# Antibody edits against the RNase P protein component from Patescibacteria

This site asks an antibody to satisfy two kinds of chemistry at once. Greasy side chains (L27, L62, F63, L93, L95) lie among polar and charged ones (H94, N96, Q99, K59, K106), and a stretch of the target running from P90 to N96 offers backbone groups that want hydrogen-bonding partners. A binder has to cover the greasy parts without burying charge or leaving polar groups unpaired.

The target is the ribonuclease P protein component from a member of the Patescibacteria group, possibly one domain of it. In bacteria this protein assists the RNA subunit that trims precursor tRNAs.

Target sequence: MLPRHHRLPLRFFRHQLQKSGRSISTLDLTLYYGSRESPESPSRLAIIISKKLIPSAVKRNLFRRQLQHHLHSLLPTIPVGYDFLILPKPSSLHLNFDQQRESLEKLFSKINTD

The binder is an antibody Fv, and its residues are numbered sequentially along each chain.

Starting antibody: VH: EVQLVESGGGLVQPGGSLRLSCAASGFTLSDYAMHWVRQAPGKGLEWVGWINSYLGLTDYADSVKGRFTISADTSKNTAYLQMNSLRAEDTAVYYCARGHGDNYYWGQGTLVTVSS VL: DIQMTQSPSSLSASVGDRVTITCRASQDIDDGLAWYQQKPGKAPKLLIYSADKLRSGVPSRFSGSGSGTDFTLTISSLQPEDFATYYCQQLFSTSQTFGQGTKVEIK

Predicted complex (target, then binder):
């Protein structure tokens, strides 16, 4: 589980981030991201798993928990001062637990923070 | 050492059924995506289906959907391919495989012959 | 299912030749493509993943390129052990379909 101060409130920020933020895509994942008002603010993260990808809510929650575990462990390496929205793609369902971490590391390595 | 051993192949009549087993050793089966791939004599590789046993998800090629079922028994560390309503065109060597990308391992295969 | 079309179906080549095999996907699959080598009576062997990533232990004469819909496997200088059938596989969707194969034969 992500600490509360690292959780992105989706109700207020999802639409803005998808509309006007930057996006990066890999085989397994899509990432939307944008700067927070203060560059020293803790980054906030959310994962959206579509019903189209995983119809069962119970299974979506299992998958979300796996990915959240990895995000928590990767926090020290993730850029500060950003909001991140992560959308899994169909190929991500083939990843084992260690491969999920590697896929997230690859995704975040592509971020441009200039 | 990672090993995958397929078994249960043999001769079966059209319309019959057969269950293949894929016994895994050297890893926990439920930690990995497991695939079935087949190859008809003298032909190319055909992906058959897949299971993620942790999430309880399966998918199948259009050619076998509705006839084949993939399952797993985690207590035996074994994946299964249940084949029903078999046709002559299902004759092939059936491989099980573990993984995705660079971490992909194959068994030796088991022959299924569908003939009257 | 995503259709994968390989070209050519077969080719004849001599030791030392540069060999090029192509694979075209029926839709954009990003870099979600693998290349396999298969010799008679053996299971396939992974050569290339993520379109252009060489698997550890595979000789550097093998290379992959492309993204989107058009992909290429190149063998820069064909060796005697490279006479085999080569397959592409898309990894983009859950149904990870293969191309129909390219047989590389000695001339």
């Amino acid at each position: 589980m992500l600490p509360r101060h690292h959780r992105l409130p989706l109700r207020f920020f999802r639409h803005q981030l998808q509309k006007s933020g930057r996006s990066i895509s890999t085989l397994d994942l899509t990432l939307y991201y944008g700067s927070r008002e203060s560059p020293e603010s803790p980054s906030r993260l959310a994962i959206i798993i579509s019903k189209k990808l995983i119809p069962s809510a119970v299974k979506r929650n299992l998958f979300r928990r796996q990915l959240q575990h990895h995000l928590h462990s990767l926090l020290p390496t993730i850029p500060v001062g950003y909001d991140f929205l992560i959308l899994p793609k169909p190929s991500s369902l083939h990843l084992n637990f260690d491969q999920q971490r590697e896929s997230l590391e690859k995704l975040f390595s592509k971020i441009n923070t200039d | 050492e990672v090993q995958l051993v397929e078994s249960g192949g043999g001769l079966v009549q059209p319309g019959g059924s057969l269950r293949l087993s894929c016994a895994a050793s050297g890893f926990t089966l439920s930690d990995y995506a497991m695939h079935w791939v087949r190859q008809a004599p003298g032909k190319g590789l055909e992906w058959v289906g897949w299971i993620n046993s942790y999430l309880g998800l399966t998918d199948y090629a259009d050619s076998v959907k509705g006839r084949f079922t993939i399952s797993a028994d985690t207590s035996k560390n074994t994946a299964y391919l249940q084949m029903n309503s078999l046709r002559a065109e299902d004759t092939a060597v059936y491989y099980c495989a573990r993984g995705h990308g660079d971490n992909y391992y194959w068994g030796q295969g088991t022959l299924v012959t569908v003939s009257s | 299912d995503i259709q994968m079309t390989q070209s050519p179906s077969s080719l004849s080549a001599s030791v030392g030749d540069r060999v090029t095999i192509t694979c075209r996907a029926s839709q954009d699959i990003d870099d979600g493509l693998a290349w396999y080598q298969q010799k008679p009576g053996k299971a396939p062997k992974l050569l290339i993943y993520s379109a252009d990533k060489l698997r550890s232990g595979v000789p550097s004469r093998f290379s992959g390129s492309g993204s989107g819909t058009d992909f290429t496997l190149t063998i820069s200088s064909l060796q005697p052990e490279d006479f085999a059938t080569y397959y592409c596989q898309q990894l983009f969707s859950t149904s990870q379909t293969f191309g129909q194969g390219t047989k590389v034969e000695i001339k």

Structures and binding outcomes alike were computed by structure prediction; none of them was measured.

In the starting model, heavy-chain W50, L55 and L57 covered target L93, H94, L62 and F63, while heavy-chain Y32 lay against target N96. The side chain of heavy-chain N52 hydrogen-bonded to the backbone of target L93. On the other side, light-chain D31 formed a salt bridge with target K106, and light-chain F92 and T94 sat against target L27, K89 and P90.

## 1. Heavy-chain D31F + light-chain F92W

This mutant changed both chains of the starting antibody, which was the first parent sequence. Heavy-chain D31, in CDR-H1, made only marginal contact with target N96. Light-chain F92, in CDR-L3, was in fuller contact, lying against target L27 and K89.

Our model suggests that the pair of edits strongly hinders recognition of the target, so the parent sequence was kept. The prediction placed neither new side chain reliably, so there are no new contacts to read. Both edits brought in large aromatic groups, and extra bulk may have been hard to fit, but this mutant cannot say which edit mattered more.

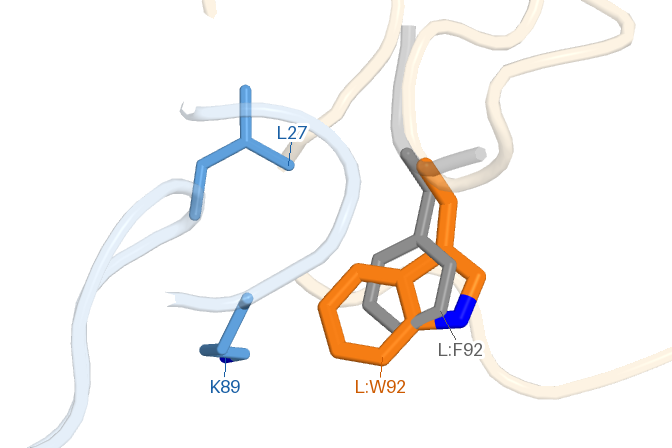
Light-chain F92W laid onto the earlier design's pose, with the old side chain in gray, the new one in orange and target residues L27 and K89 in blue. Here and below, any dashes link polar atoms that lie close in one sampled model; some don't hold up in repeat predictions, and the text doesn't count them.

## 2. Heavy-chain D31W

This mutant changed heavy-chain position 31 alone. The aspartate there is small and negatively charged, and it only grazed target N96. Tryptophan is large, aromatic and uncharged.

With D31W in place, predicted binding to the target was weaker than for the parent sequence, which stayed unchanged. W31 had no dependable placement in the model, so the contacts do not explain the drop. Perhaps a bulky aromatic group is simply a poor replacement for a small acidic one here.

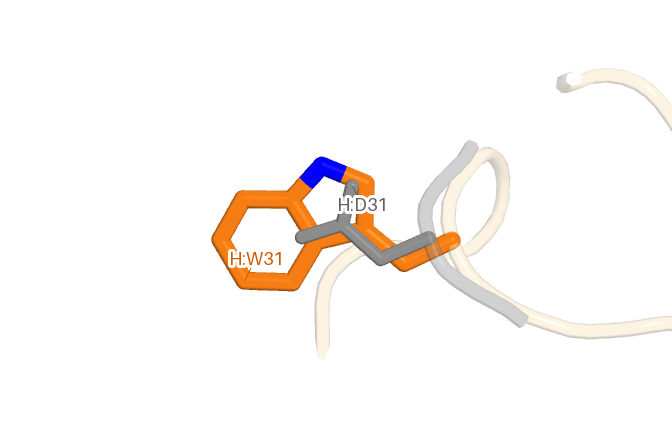
Heavy-chain D31W, with no target residue close enough to be drawn.

## 3. Light-chain T94I

Light-chain T94 sits in CDR-L3, where it lay against target P90. The edit exchanged a small side chain carrying a hydroxyl for a larger, wholly hydrophobic one.

Summary line: T94I and predicted binding to the target. Direction: upward, by a large margin. The edit was carried forward into a new parent sequence.

I94 kept its contact with target P90 and added one with target L93, while its backbone formed a hydrogen bond to target H94. Elsewhere, light-chain D30 gained a hydrogen bond to the backbone of target L27. The likely reason is that isoleucine offers more hydrophobic surface to proline and leucine than threonine does.

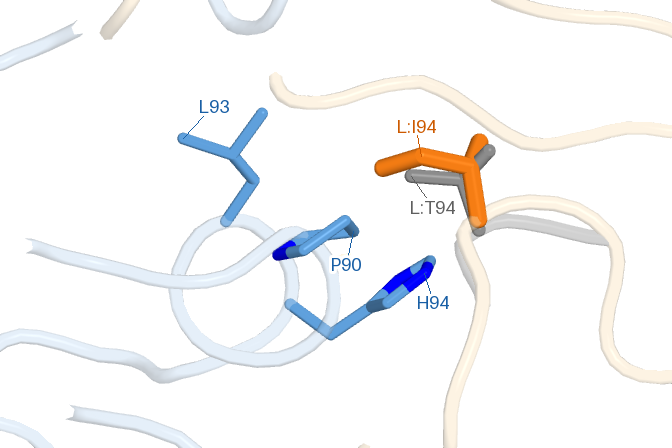
Light-chain T94I beside target residues P90, L93 and H94.

## 4. Light-chain L91I

Light-chain L91, also in CDR-L3, lightly brushed target L27 and S91. Isoleucine has the same size and greasiness as leucine but branches closer to the backbone, so this edit tested shape more than polarity.

Our model suggests that L91I hinders recognition of the target, and the parent sequence was kept. I91 actually settled more fully against target L27, but light-chain D30 lost its hydrogen bond to the backbone of that same residue. That loss may have outweighed the extra hydrophobic contact.

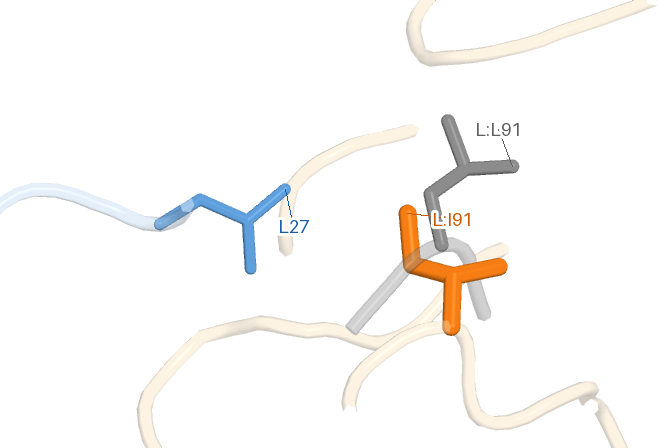
Light-chain L91I beside target residue L27.

## 5. Heavy-chain A33S + heavy-chain Y54F

Heavy-chain A33, in CDR-H1, lay against target H94. Heavy-chain Y54, in CDR-H2, covered target L62 and Q66. One edit added a hydroxyl and the other removed one.

With A33S + Y54F in place, predicted binding to the target was stronger than for the parent sequence. Both edits were carried forward, alongside light-chain I94.

The side chain of S33 hydrogen-bonded to the backbone of target H94 while keeping the existing contact with that residue. F54 stayed against target Q66 but no longer touched L62. The new hydrogen bond is a plausible source of the gain, though the edits were never tried apart and the share owed to each is unknown.

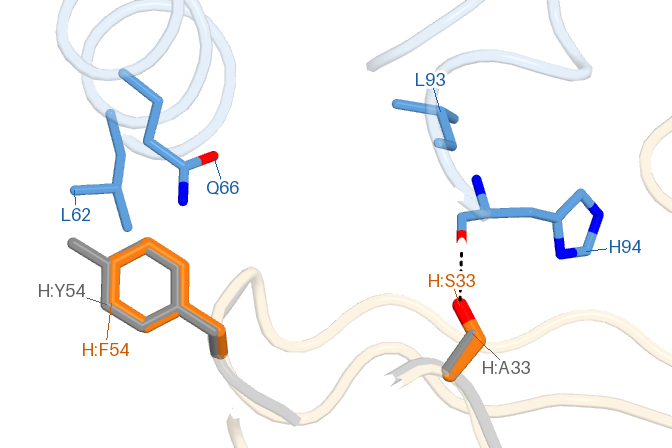
Heavy-chain A33S and Y54F beside target residues L62, Q66, L93 and H94.

## 6. Heavy-chain N52E

Heavy-chain N52, in CDR-H2, used its side chain to hydrogen-bond to the backbone of target L93. Glutamate is longer and carries a negative charge where asparagine is neutral.

Summary line: N52E and predicted binding to the target. Direction: downward, by a large margin. The parent sequence was unchanged.

E52 lost the hydrogen bond and kept only slight contact with target L93. Light-chain I94 also lost its contact with L93, so the damage reached the other chain. A longer, charged side chain probably could not replace the neutral amide at this spot.

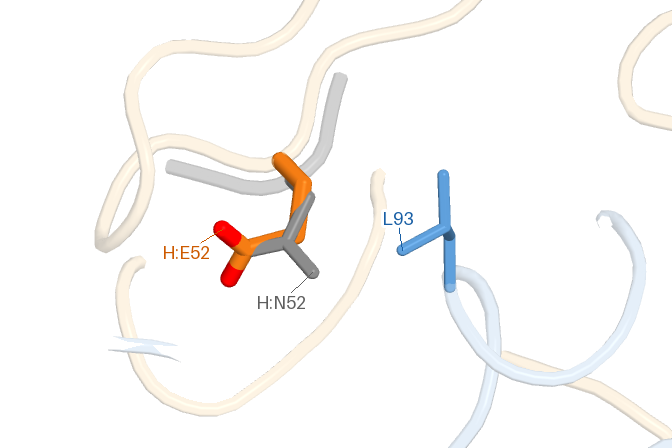
Heavy-chain N52E beside target residue L93.

## 7. Heavy-chain Y32T

Heavy-chain Y32, in CDR-H1, laid its aromatic ring against target N96. Threonine keeps a hydroxyl but gives up the ring and most of the size.

Our model suggests that Y32T strongly hinders recognition of the target, and the parent sequence stayed as it was. T32 made only faint contact with target H94 and N96. Heavy-chain H35 moved into contact with H94, which evidently did not compensate. The lost aromatic surface is the likeliest cause.

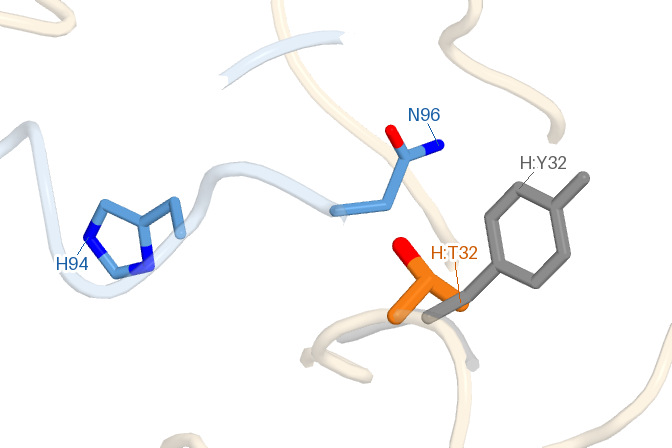
Heavy-chain Y32T beside target residues H94 and N96.

## 8. Heavy-chain L55R + light-chain G32P

Heavy-chain L55, in CDR-H2, rested on target L62 and F63, a clearly hydrophobic patch. Light-chain G32, in CDR-L1, came only marginally near target L27. The edits put a long, positively charged side chain at the first position and a rigid proline at the second.

With L55R + G32P in place, predicted binding to the target was much weaker than for the parent sequence, which was retained. Neither new residue could be placed with confidence. Arginine's charge is a poor match for leucine and phenylalanine, which may explain part of the loss, but the proline could have contributed too.

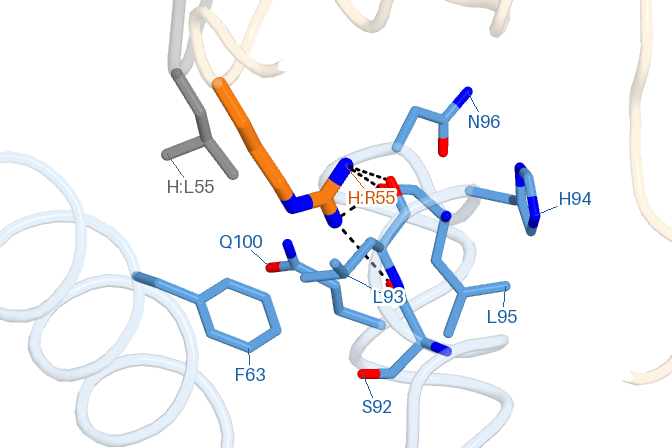
Heavy-chain L55R, with target residues including F63, L93, H94 and L95.

## 9. Heavy-chain G56E + light-chain L91Y

Heavy-chain G56, in CDR-H2, made a backbone hydrogen bond to target K59. Light-chain L91 had its light contact with target L27 and S91. The edits added an acidic side chain near a lysine and a larger, aromatic one in CDR-L3.

Summary line: G56E + L91Y and predicted binding to the target. Direction: downward. The parent sequence was kept.

E56 retained the backbone hydrogen bond, but no salt bridge to K59 appeared. Y91 lay more fully against L27, while light-chain Q96 lost its contact with target H94. The larger ring may have disturbed its neighbors, although the two edits were not separated.

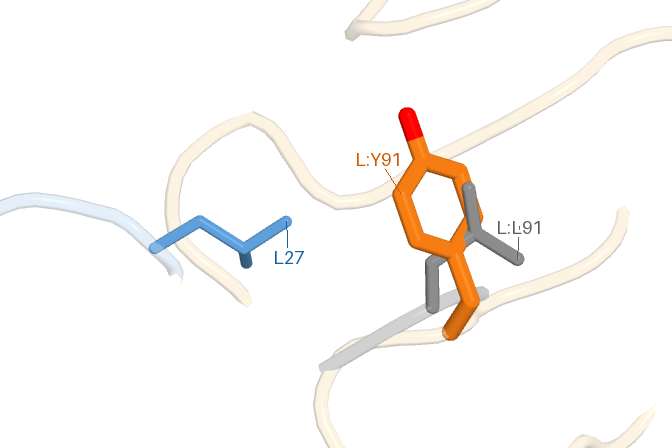
Light-chain L91Y beside target residue L27.

## 10. Heavy-chain H100Y

Heavy-chain H100, in CDR-H3, lay against target H94, and its backbone hydrogen-bonded to target Q99. Tyrosine is larger and keeps both an aromatic ring and a polar group.

Our model suggests that H100Y hinders recognition of the target, so H100 remained in the parent sequence. Y100 kept the contacts with H94 and Q99, added one with target L95 and formed a hydrogen bond to target D28. On contacts alone this looks like an improvement, so they do not explain the result.

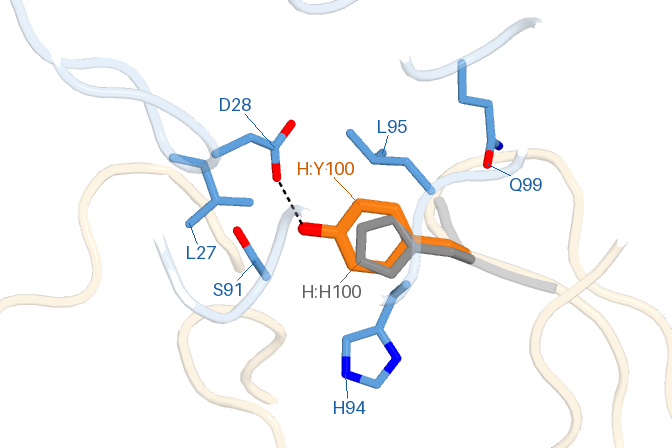
Heavy-chain H100Y, with target residues including D28, H94, L95 and Q99.

## 11. Heavy-chain Y32M + heavy-chain L57H

This mutant returned to heavy-chain Y32 and its contact with target N96, this time substituting a flexible, non-aromatic side chain. It also changed L57, in CDR-H2, which lay against target I54 and L93, to the more polar histidine.

With Y32M + L57H in place, predicted binding to the target was much weaker than for the parent sequence, which did not change. Neither new side chain had a trustworthy position. Losing the ring at 32 and hydrophobic surface at 57 could each have hurt, and the mutant does not divide the blame.

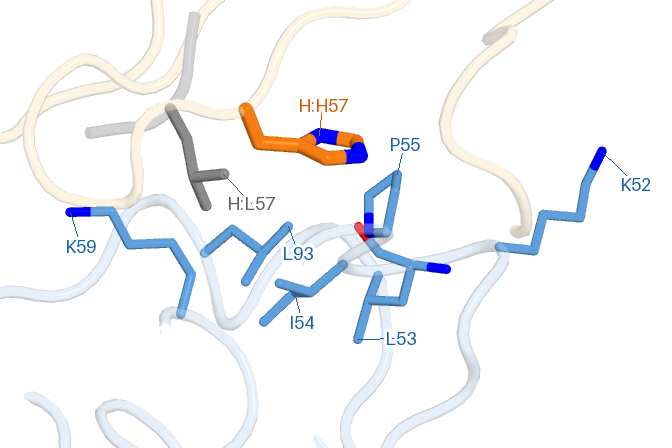
Heavy-chain L57H, with target residues including I54, K59 and L93.

## 12. Light-chain L91N

Here light-chain L91, still only brushing target L27 and S91, was replaced by asparagine, which is similar in size but polar.

Summary line: L91N and predicted binding to the target. Direction: downward, by a large margin. L91 was retained.

N91 showed the same light contacts as leucine, so they do not account for the drop. A polar group may be poorly suited to a position beside a leucine.

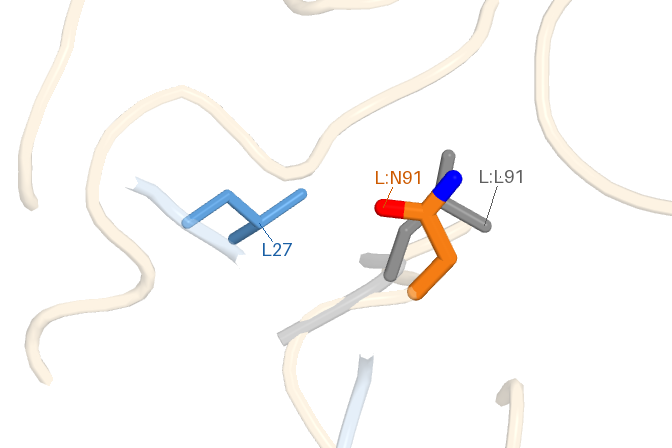
Light-chain L91N beside target residue L27.

## 13. Heavy-chain N103S + light-chain S93I

Heavy-chain N103, in CDR-H3, skimmed target N96 and Q99. Light-chain S93, in CDR-L3, did the same with target P90 and H94. The first edit shortened a polar side chain, and the second replaced a small polar one with a bulky hydrophobic one.

Our model suggests that N103S + S93I strongly hinders recognition of the target, and neither edit was kept. S103 formed a hydrogen bond to Q99, heavy-chain H35 came into contact with H94, and I93 touched the target as lightly as serine had. None of this explains the loss.

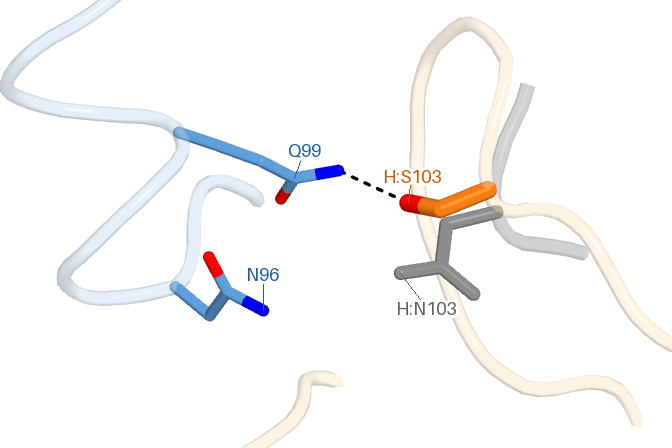
Heavy-chain N103S beside target residues N96 and Q99.

## 14. Light-chain S93I + light-chain Q96T

S93I was tried again with a different partner. Light-chain Q96, in CDR-L3, lay against target H94, and threonine is a shorter polar replacement.

With S93I + Q96T in place, predicted binding to the target was much weaker than for the parent sequence, which was kept. The model gave no reliable placement for either residue. Threonine's shorter reach may have cost the contact with H94, but S93I could equally have contributed.

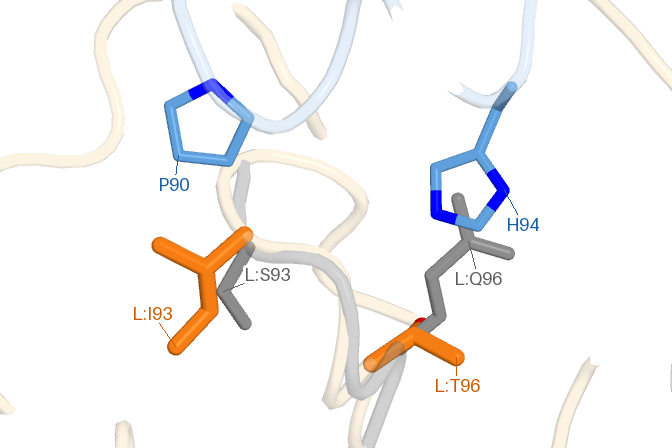
Light-chain S93I and Q96T laid onto the earlier design's pose, beside target residues P90 and H94.

## 15. Heavy-chain S33R + light-chain D30G

Heavy-chain S33 held its side-chain hydrogen bond to the backbone of target H94 and lay against that residue. Light-chain D30, in CDR-L1, lightly met target S25, T26 and L27. The edits put a large, positively charged side chain at 33 and removed the side chain at 30.

Summary line: S33R + D30G and predicted binding to the target. Direction: downward, by a large margin. The parent sequence was unchanged.

Neither new residue was placed dependably. Arginine may be too large for a position where serine fitted closely, though the loss of D30 could also have mattered.

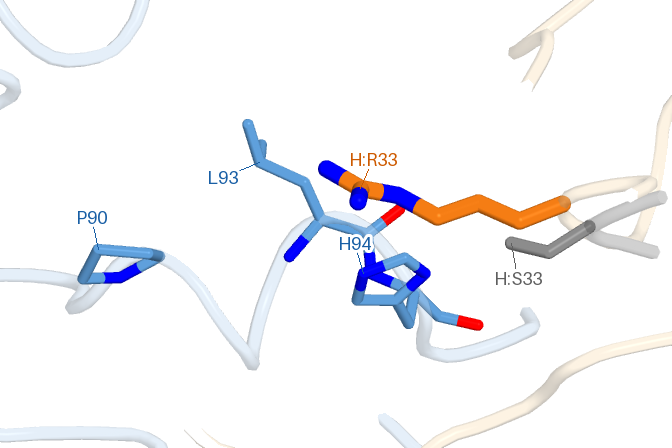
Heavy-chain S33R laid onto the earlier design's pose, beside target residues P90, L93 and H94.

## The best design and what this target wants

The best design carried heavy-chain A33S and Y54F with light-chain T94I. It was predicted to bind far better than the starting antibody, and its modelled interface was moderately confident.

Final antibody: VH: EVQLVESGGGLVQPGGSLRLSCAASGFTLSDYSMHWVRQAPGKGLEWVGWINSFLGLTDYADSVKGRFTISADTSKNTAYLQMNSLRAEDTAVYYCARGHGDNYYWGQGTLVTVSS VL: DIQMTQSPSSLSASVGDRVTITCRASQDIDDGLAWYQQKPGKAPKLLIYSADKLRSGVPSRFSGSGSGTDFTLTISSLQPEDFATYYCQQLFSISQTFGQGTKVEIK

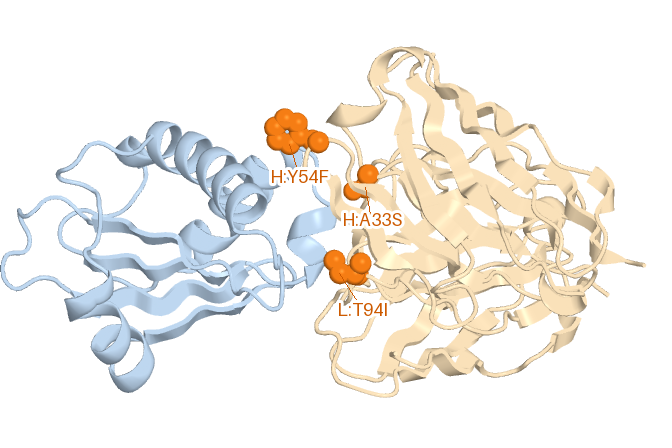
The whole final complex, with the target in pale blue, the binder in pale orange and the side chains that differ from the start as orange spheres.

The predictions favor a binder that closes around target L93 and H94 from both chains. The clearest lesson is at light-chain 94, where a hydrophobic side chain facing target P90 and L93 was strongly favored in a single-edit comparison. Heavy-chain 52 favors a neutral side chain able to hydrogen-bond to the backbone of L93, and glutamate was a poor substitute. Heavy-chain 32 favors an aromatic ring against N96: threonine failed alone, and methionine failed alongside another edit.

Heavy-chain 33 seems to want something small, with serine's hydrogen bond to H94 a likely but unisolated benefit. Heavy-chain 55 and 57 probably need hydrophobic side chains for L62, F63, I54 and L93, although their polar or charged replacements were only tested in pairs. Phenylalanine at heavy-chain 54 was accepted as part of a winning pair.

Leucine at light-chain 91 outperformed isoleucine and asparagine, and also tyrosine in a paired edit. Histidine at heavy-chain 100 outperformed tyrosine despite the latter's richer contacts, a reminder that counting contacts is not enough. The salt bridge between light-chain D31 and target K106 was never tested, so keeping it is only a sensible default.

The predictions advise against bulky aromatics at heavy-chain 31 and, more tentatively, against isoleucine at light-chain 93, which lost in both of its pairings.